Target, the bacterial flagellar secretion chaperone FliS: MQYANAYQAYQHNRVSVESPAKLIEMLYEGILRFSSQAKRCIENEDIEKKIYYINRVTDIFTELLNILDYEKGGEVAVYLTGLYTHQIKVLTQANVENDASKIDLVLNVARGLLEAWREIHSDELA

Starting design, a 64-residue minibinder: SAAETRYEIEPRKAFLKAFQRMLERAEKAYAAEPSEDVRDLVEFLRRMIAGFKEFIAIYERLLQ

In silico complex, binder last:
Amino acid sequence: MQYANAYQAYQHNRVSVESPAKLIEMLYEGILRFSSQAKRCIENEDIEKKIYYINRVTDIFTELLNILDYEKGGEVAVYLTGLYTHQIKVLTQANVENDASKIDLVLNVARGLLEAWREIHSDELA
Amino acid sequence: SAAETRYEIEPRKAFLKAFQRMLERAEKAYAAEPSEDVRDLVEFLRRMIAGFKEFIAIYERLLQ
């Protein structure tokens, strides 16, 4: 259910996504946007919106886990699985502890992933 | 083939560069405010970087 929910939200709110590379870019961009909003909610003590945005980021990482292709991705897919899983743990801790510095860890990773993804697929995404 | 070998190398170089930047920022965060979660991230990134470097080195030798 988590995969369908997050995936449907992105398809519904956008003009069609024609390629897997564009989908992944948009998922990474979503992590950045929702994590930034979650950080602001922690700082503003807005508990309800904090939970909402953290759940959206968690759903995106879950979707990224579901679309990994271990046969084509090989060791990269294995490493990304571990990284995405760790990020979900960090998000849970940020939520429980109201710890904005843990959101900064998520932002660090998402920026790096987006930068790499754009470099790899620069022709397709340009 | 050489083309196939380069195809395997180039995406891994892009991820390696990103992971190195992530590691630098995580190490800085750890130095400023140590925590178990930051330490786990630093260790995870170090293992990933080592694996990518080893893969790239092997494949670059195949191009020689």

The site was a largely helical surface of FliS. Its middle was mostly hydrophobic or aromatic, with Val76, Tyr79, Leu83 and His86 along one side and Leu105, Val109, Ala116 and Ile120 along the other, bordered by the charged Glu75, Lys89, Lys102, Glu115 and Glu119. The binder covered it with two helices, the first presenting Phe15 and Met22 and the second Asp37, Leu41, Phe44, Met48 and Phe52, among others.

All structures were computed, and each effect reflects a prediction model's assessment of the interface rather than a measurement. Each trial was compared with the parent sequence, meaning the best design up to that point. Substitutions always refer to the binder.

Trial 1 combined Asp37Lys with Arg47Met, and the predicted effect was strongly negative. Binder Asp37 had formed salt bridges with target Lys89 and Lys102, whereas binder Arg47 only grazed target Tyr79. The variant could not be placed reliably on FliS. A lysine facing two other lysines would plausibly turn attraction into repulsion, although the two substitutions were not tested separately.

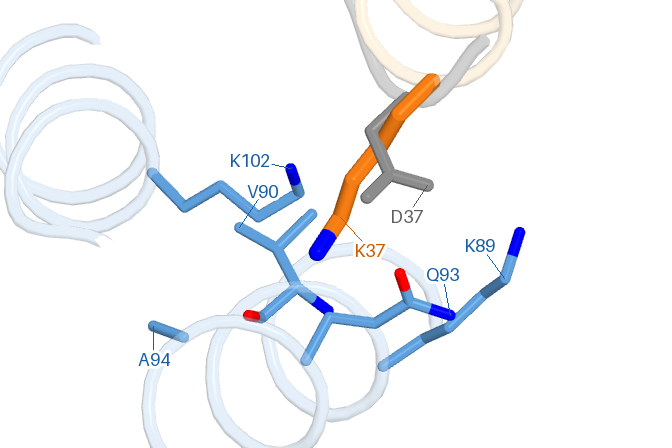
Asp37Lys overlaid on the parent's pose near target Lys89 and Lys102, with the old side chain in gray, the new one in orange and target residues in blue. These views use one predicted model apiece and draw its polar contacts as dashes; the text goes by what most predictions agree on, which may be fewer bonds.

In trial 2, Arg12Lys and Asp37Pro together were predicted to diminish binding sharply. No dependable arrangement of the complex emerged. Lysine kept the charge with which binder Arg12 had paired with target Glu75, so suspicion fell mainly on the proline, which removed the acidic partner of target Lys89 and Lys102 and could also have distorted the second helix.

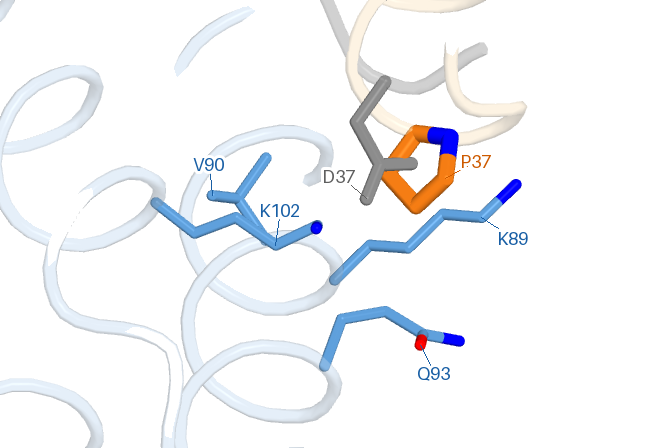
Asp37Pro with target Lys89, Val90, Gln93 and Lys102.

Ala26Glu and Leu41Val, paired in trial 3, were predicted to be highly deleterious. Binder Leu41 had rested against target His86 and Val109, while binder Ala26 lay just within reach of target Asn108. The variant's position on the target was uncertain. Valine is shorter than leucine and less suited to a helix, so it may have left this patch poorly filled, though the glutamate could have contributed.

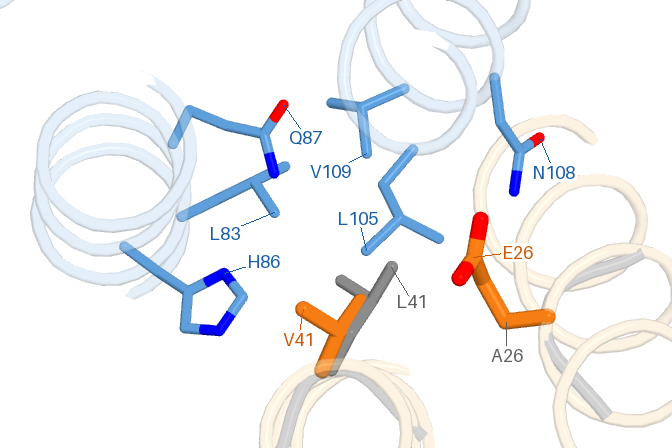
Leu41Val and Ala26Glu overlaid on the parent's pose, near target His86, Asn108 and Val109.

Trial 4 made the single substitution Met48Ala, which was predicted to boost binding greatly. Alanine still touched target Tyr79, as methionine had, and new contacts appeared elsewhere: binder Ala14 met target Ala116, and binder Phe19 met target Leu83. This suggested that the long methionine had held the surfaces apart, and that a methyl group let the first helix settle closer. The variant became the parent sequence.

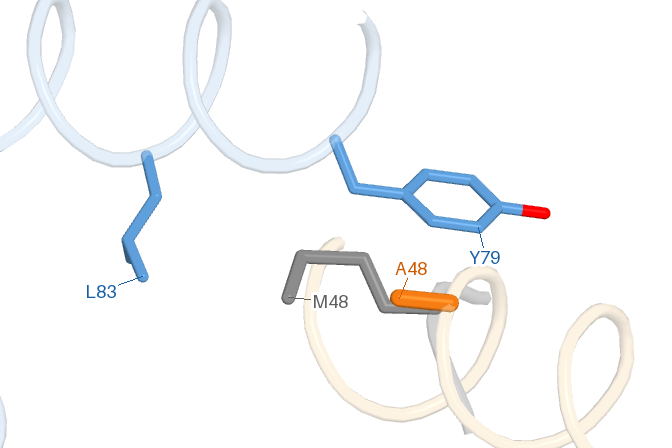
Met48Ala beside target Tyr79 and Leu83.

With Tyr7Arg and Ala48Met, the trial 5 variant was predicted to bind much more weakly. Neither residue at binder position 7 made a persistent contact. The restored methionine lay against target Tyr79 and Leu83, but the contacts just gained by binder Ala14 and Phe19 disappeared. That reversal supported the idea that bulk at position 48 cost more in overall fit than it added locally, and Ala48 was retained.

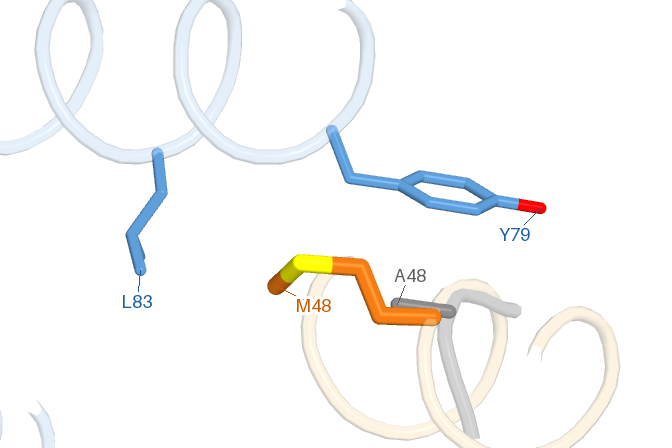
Ala48Met beside target Tyr79 and Leu83.

Trial 6 introduced Leu41Phe and Arg61Lys, a pair predicted to be neutral. The phenylalanine kept leucine's contact with target His86 and exchanged target Val109 for Leu83, while binder position 61 stayed clear of the interface. Nearby, binder Met22 reached target Leu83 but lost its backbone hydrogen bond to target Asn108. The ring seemed to be accommodated through a roughly even trade, and neither substitution was kept.

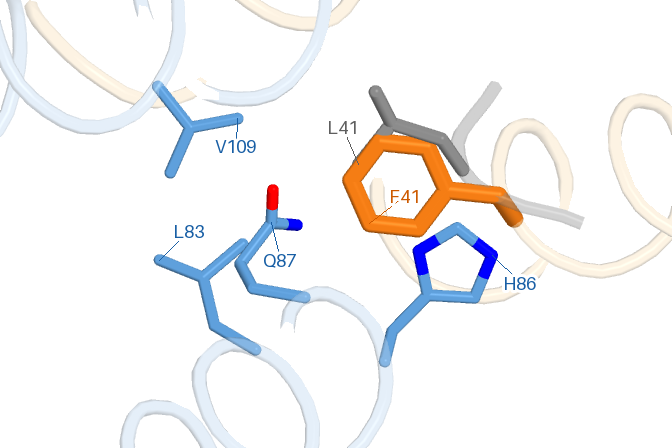
Leu41Phe among target Leu83, His86, Gln87 and Val109.

For Phe15Gly, alone in trial 7, the predicted effect was large and negative. Binder Phe15 had nestled among target Val76, Leu80, Ala116 and Ile120, and without it the model found no convincing placement. Glycine has no side chain to cover such a hydrophobic cluster and also tends to loosen helices, so both packing and helix stability may have suffered.

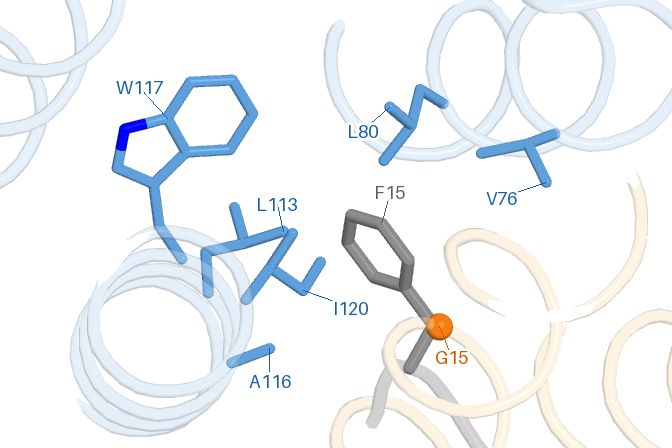
Phe15Gly with target Val76, Leu80, Ala116 and Ile120.

Trial 8 brought in Glu10Lys and Tyr59Arg, which were predicted to be beneficial. Binder Glu10 had made no lasting contact, but lysine lay along target Ile120 and hydrogen-bonded to its backbone. A positive charge probably also suited the neighborhood of target Glu119. Position 59 had no consistent partner before or after, making Lys10 the more visible explanation, though it was not isolated. Both substitutions entered the parent sequence.

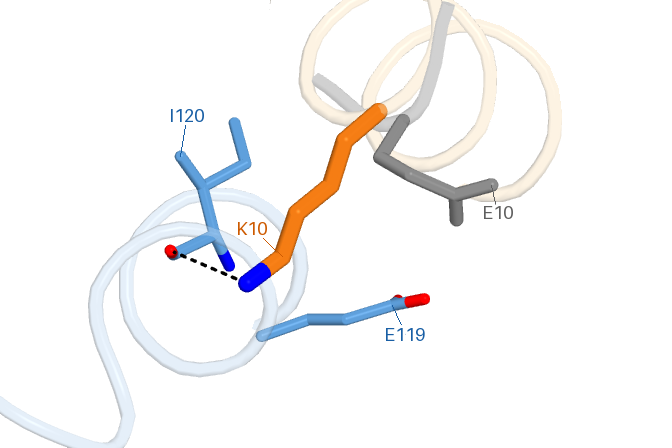
Glu10Lys near target Glu119 and Ile120.

Met22Ser and Leu41Asn followed in trial 9 and were predicted to diminish binding severely. Binder Met22 had covered target Val109, Gly112 and Leu113, and binder Leu41 had adjoined target His86 and Val109. With small polar residues at both positions, no well-defined complex was obtained. Burying polar groups against this mostly nonpolar surface was a likely cost, but the share of each substitution remained unknown.

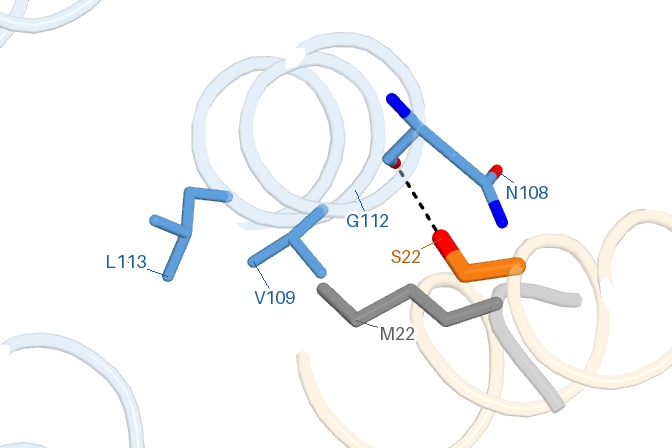
Met22Ser facing target Asn108, Val109, Gly112 and Leu113.

In trial 10, Ala26Glu and Ser35Gln left predicted binding essentially unchanged. Two marginal contacts became hydrogen bonds, from binder Glu26 to target Asn108 and from binder Gln35 to target Lys102. Losses elsewhere, including the salt bridge between binder Asp37 and target Lys89, may have offset them, and the parent sequence stood. The tolerance of Glu26 here pointed to Leu41Val as the likelier problem in trial 3.

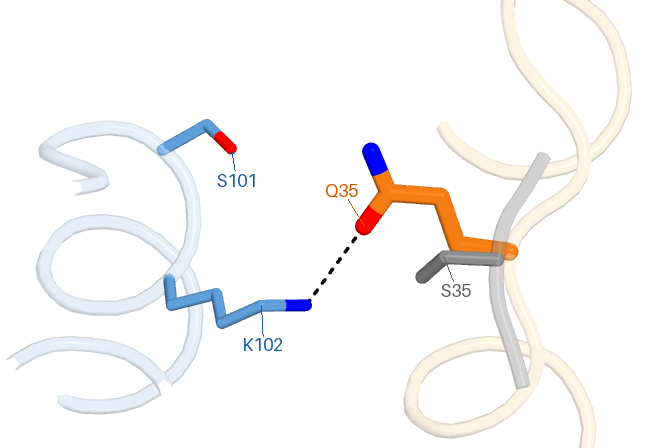
Ser35Gln near target Ser101 and Lys102.

Trial 11 joined Phe19Glu to Arg21Lys, and the predicted effect was neutral. Lysine preserved the salt bridge to target Glu115. Binder position 19 gave up its hydrophobic contact with target Leu83, but the glutamate leaned on target Tyr79 and hydrogen-bonded to it. Tyrosine offers both a ring and a hydroxyl, which may explain why so different a neighbor was acceptable. Neither change was carried forward.

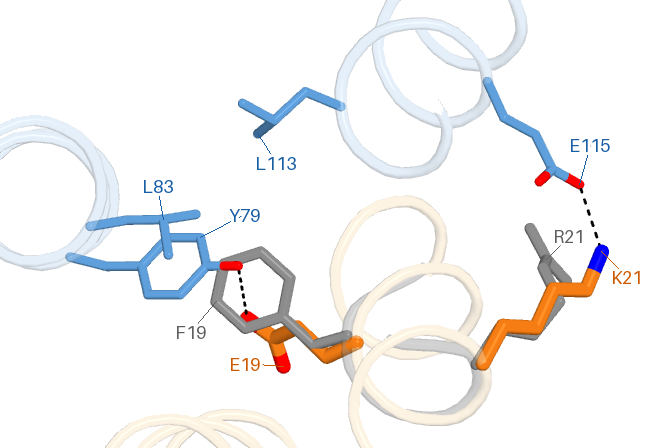
Arg21Lys and Phe19Glu with target Tyr79, Leu83 and Glu115.

The trial 12 variant, carrying Ala26Thr and Asp40Gly, was predicted to bind about as tightly as the parent sequence. Threonine only brushed target Leu105, and glycine abolished the salt bridge from binder Asp40 to target Lys89. New packing of binder Phe15 against target Trp117 and binder Ala29 against target Leu105 may have compensated. The Asp40 salt bridge thus appeared dispensable, and the variant was set aside.

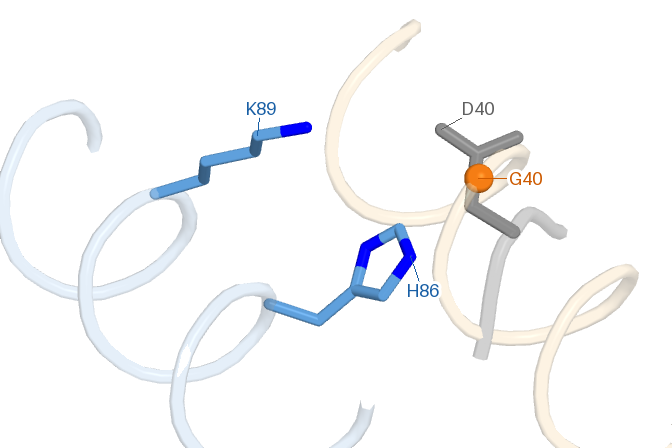
Asp40Gly beside target His86 and Lys89.

Trial 13 tested Lys17His, which was predicted to be neutral and was not retained. The lysine's salt bridge with target Glu119 dwindled to a glancing contact, while binder Leu41 picked up target Leu105. Ion pairs at the rim of an interface compete with water, so this one may have been worth little.

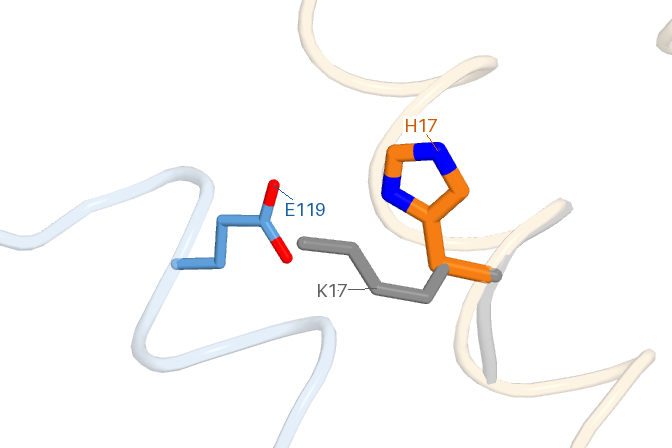
Lys17His next to target Glu119.

Leu41Phe was tried by itself in trial 14, with no appreciable predicted effect. As in trial 6, the ring met target Leu83 and His86 in place of His86 and Val109. Binder Phe19 again gained target Tyr79, and binder Met22 again lost its backbone hydrogen bond. Either large hydrophobic residue seemed to serve at position 41, and leucine stayed.

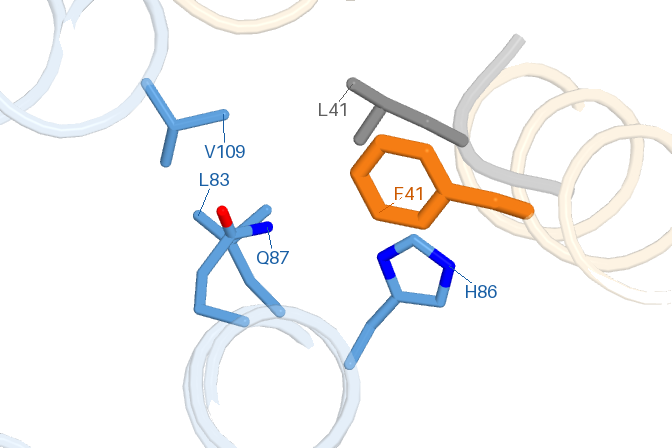
Leu41Phe with target Leu83, His86, Gln87 and Val109.

Trial 15 combined Arg12Leu and Asp40Glu, which were predicted neither to boost nor to diminish binding. Leucine lost the salt bridge to target Glu75 and scarcely reached target Val76, but binder Arg59 took over the pairing with Glu75. Binder Glu40 kept the bridge to target Lys89 and hydrogen-bonded to target His86, while binder Asp37 lost its bonds to both. Charged residues apparently stood in for one another, and the parent sequence was unchanged.

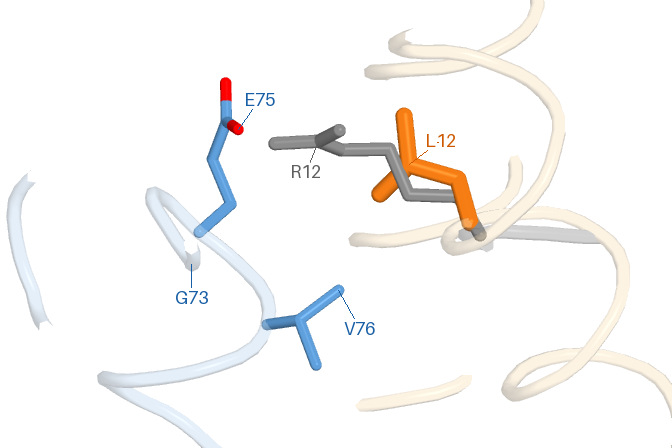
Arg12Leu near target Gly73, Glu75 and Val76.

For Glu33Arg in trial 16, the predicted effect was negligible. In the loop between the binder's helices, Glu33 had sat close to the similarly charged target Asp99. Arginine formed a salt bridge with that residue and a hydrogen bond with target Ser101. These favorable-looking contacts did not account for the flat result, and the substitution was dropped.

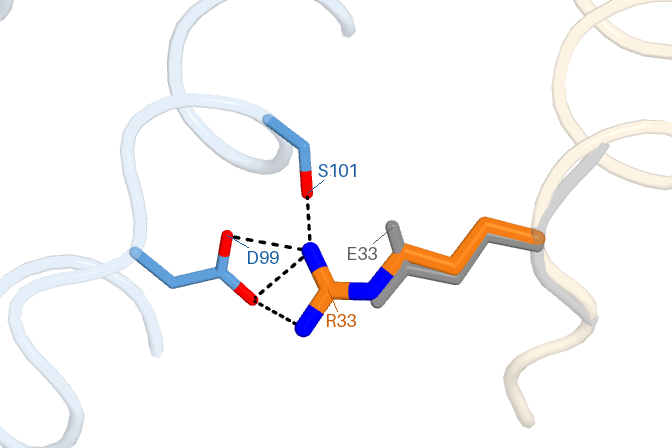
Glu33Arg near target Asp99 and Ser101.

With Pro11Val and Met22Ala, the trial 17 variant was predicted to bind more tightly. Valine kept proline's contact with target Ile120, whereas alanine gave up most of methionine's packing and only skimmed target Asn108 and Val109. Binder Phe15 now reached target Leu113 and Trp117, and binder Phe19 reached target Tyr79, although a few contacts were lost, including the hydrogen bond from binder Lys10. Removing proline may have regularized the first helix, and trimming position 22 may have let the rings seat more deeply. Neither substitution could be credited alone, and both were kept.

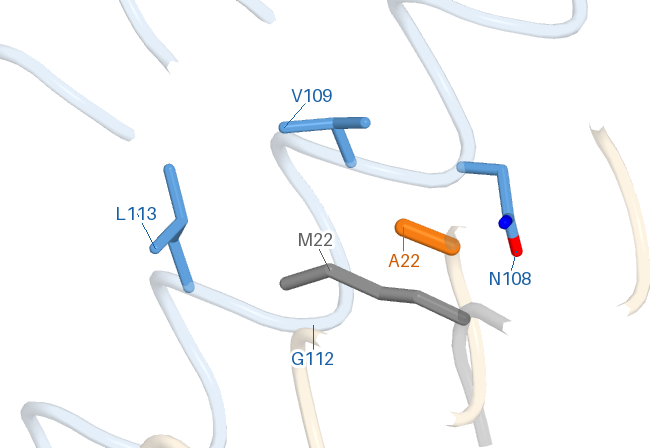
Met22Ala facing target Asn108, Val109, Gly112 and Leu113.

The best design overall came from trial 17. It carried Glu10Lys, Pro11Val, Met22Ala, Met48Ala and Tyr59Arg, had a confidently modelled interface, and was predicted to bind far more tightly than the start.

Final sequence: SAAETRYEIKVRKAFLKAFQRALERAEKAYAAEPSEDVRDLVEFLRRAIAGFKEFIAIRERLLQ

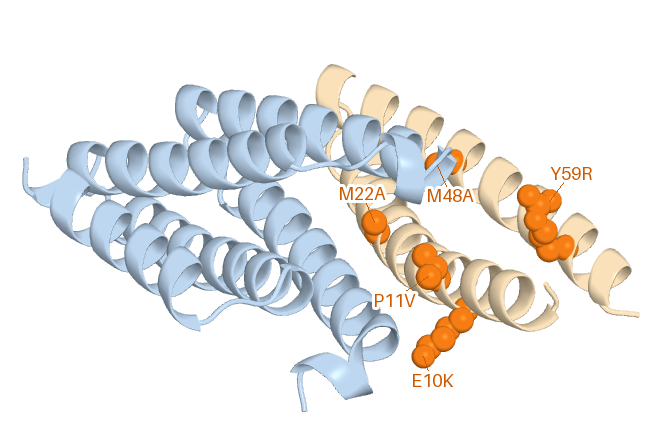
The final complex, with FliS in pale blue, the binder in pale orange and side chains that differ from the start as orange spheres.

Taken together, the predictions favored large hydrophobic anchors with small residues beside them. Binder Phe15 was the clearest anchor, ending up among target Val76, Leu80, Leu113, Ala116, Trp117 and Ile120. Binder position 41 accepted leucine or phenylalanine against target His86. Binder Phe44 and Phe52 also lined target Tyr79, though they were never varied. Alanine was strongly preferred to methionine at binder position 48, and Ala22 was favored in company with Val11.

Around the edge, the predictions favored keeping binder Asp37 near target Lys102 and placing Lys10, introduced with Arg59, beside target Ile120. The salt bridges from binder positions 12, 17 and 40 appeared replaceable, and extra polar contacts from positions 26, 33 and 35 brought no predicted gain. The features to avoid were glycine at 15 and methionine at 48 and, on the less direct evidence of paired substitutions, lysine or proline at 37, valine at 41, and small polar residues at 22 and 41 together.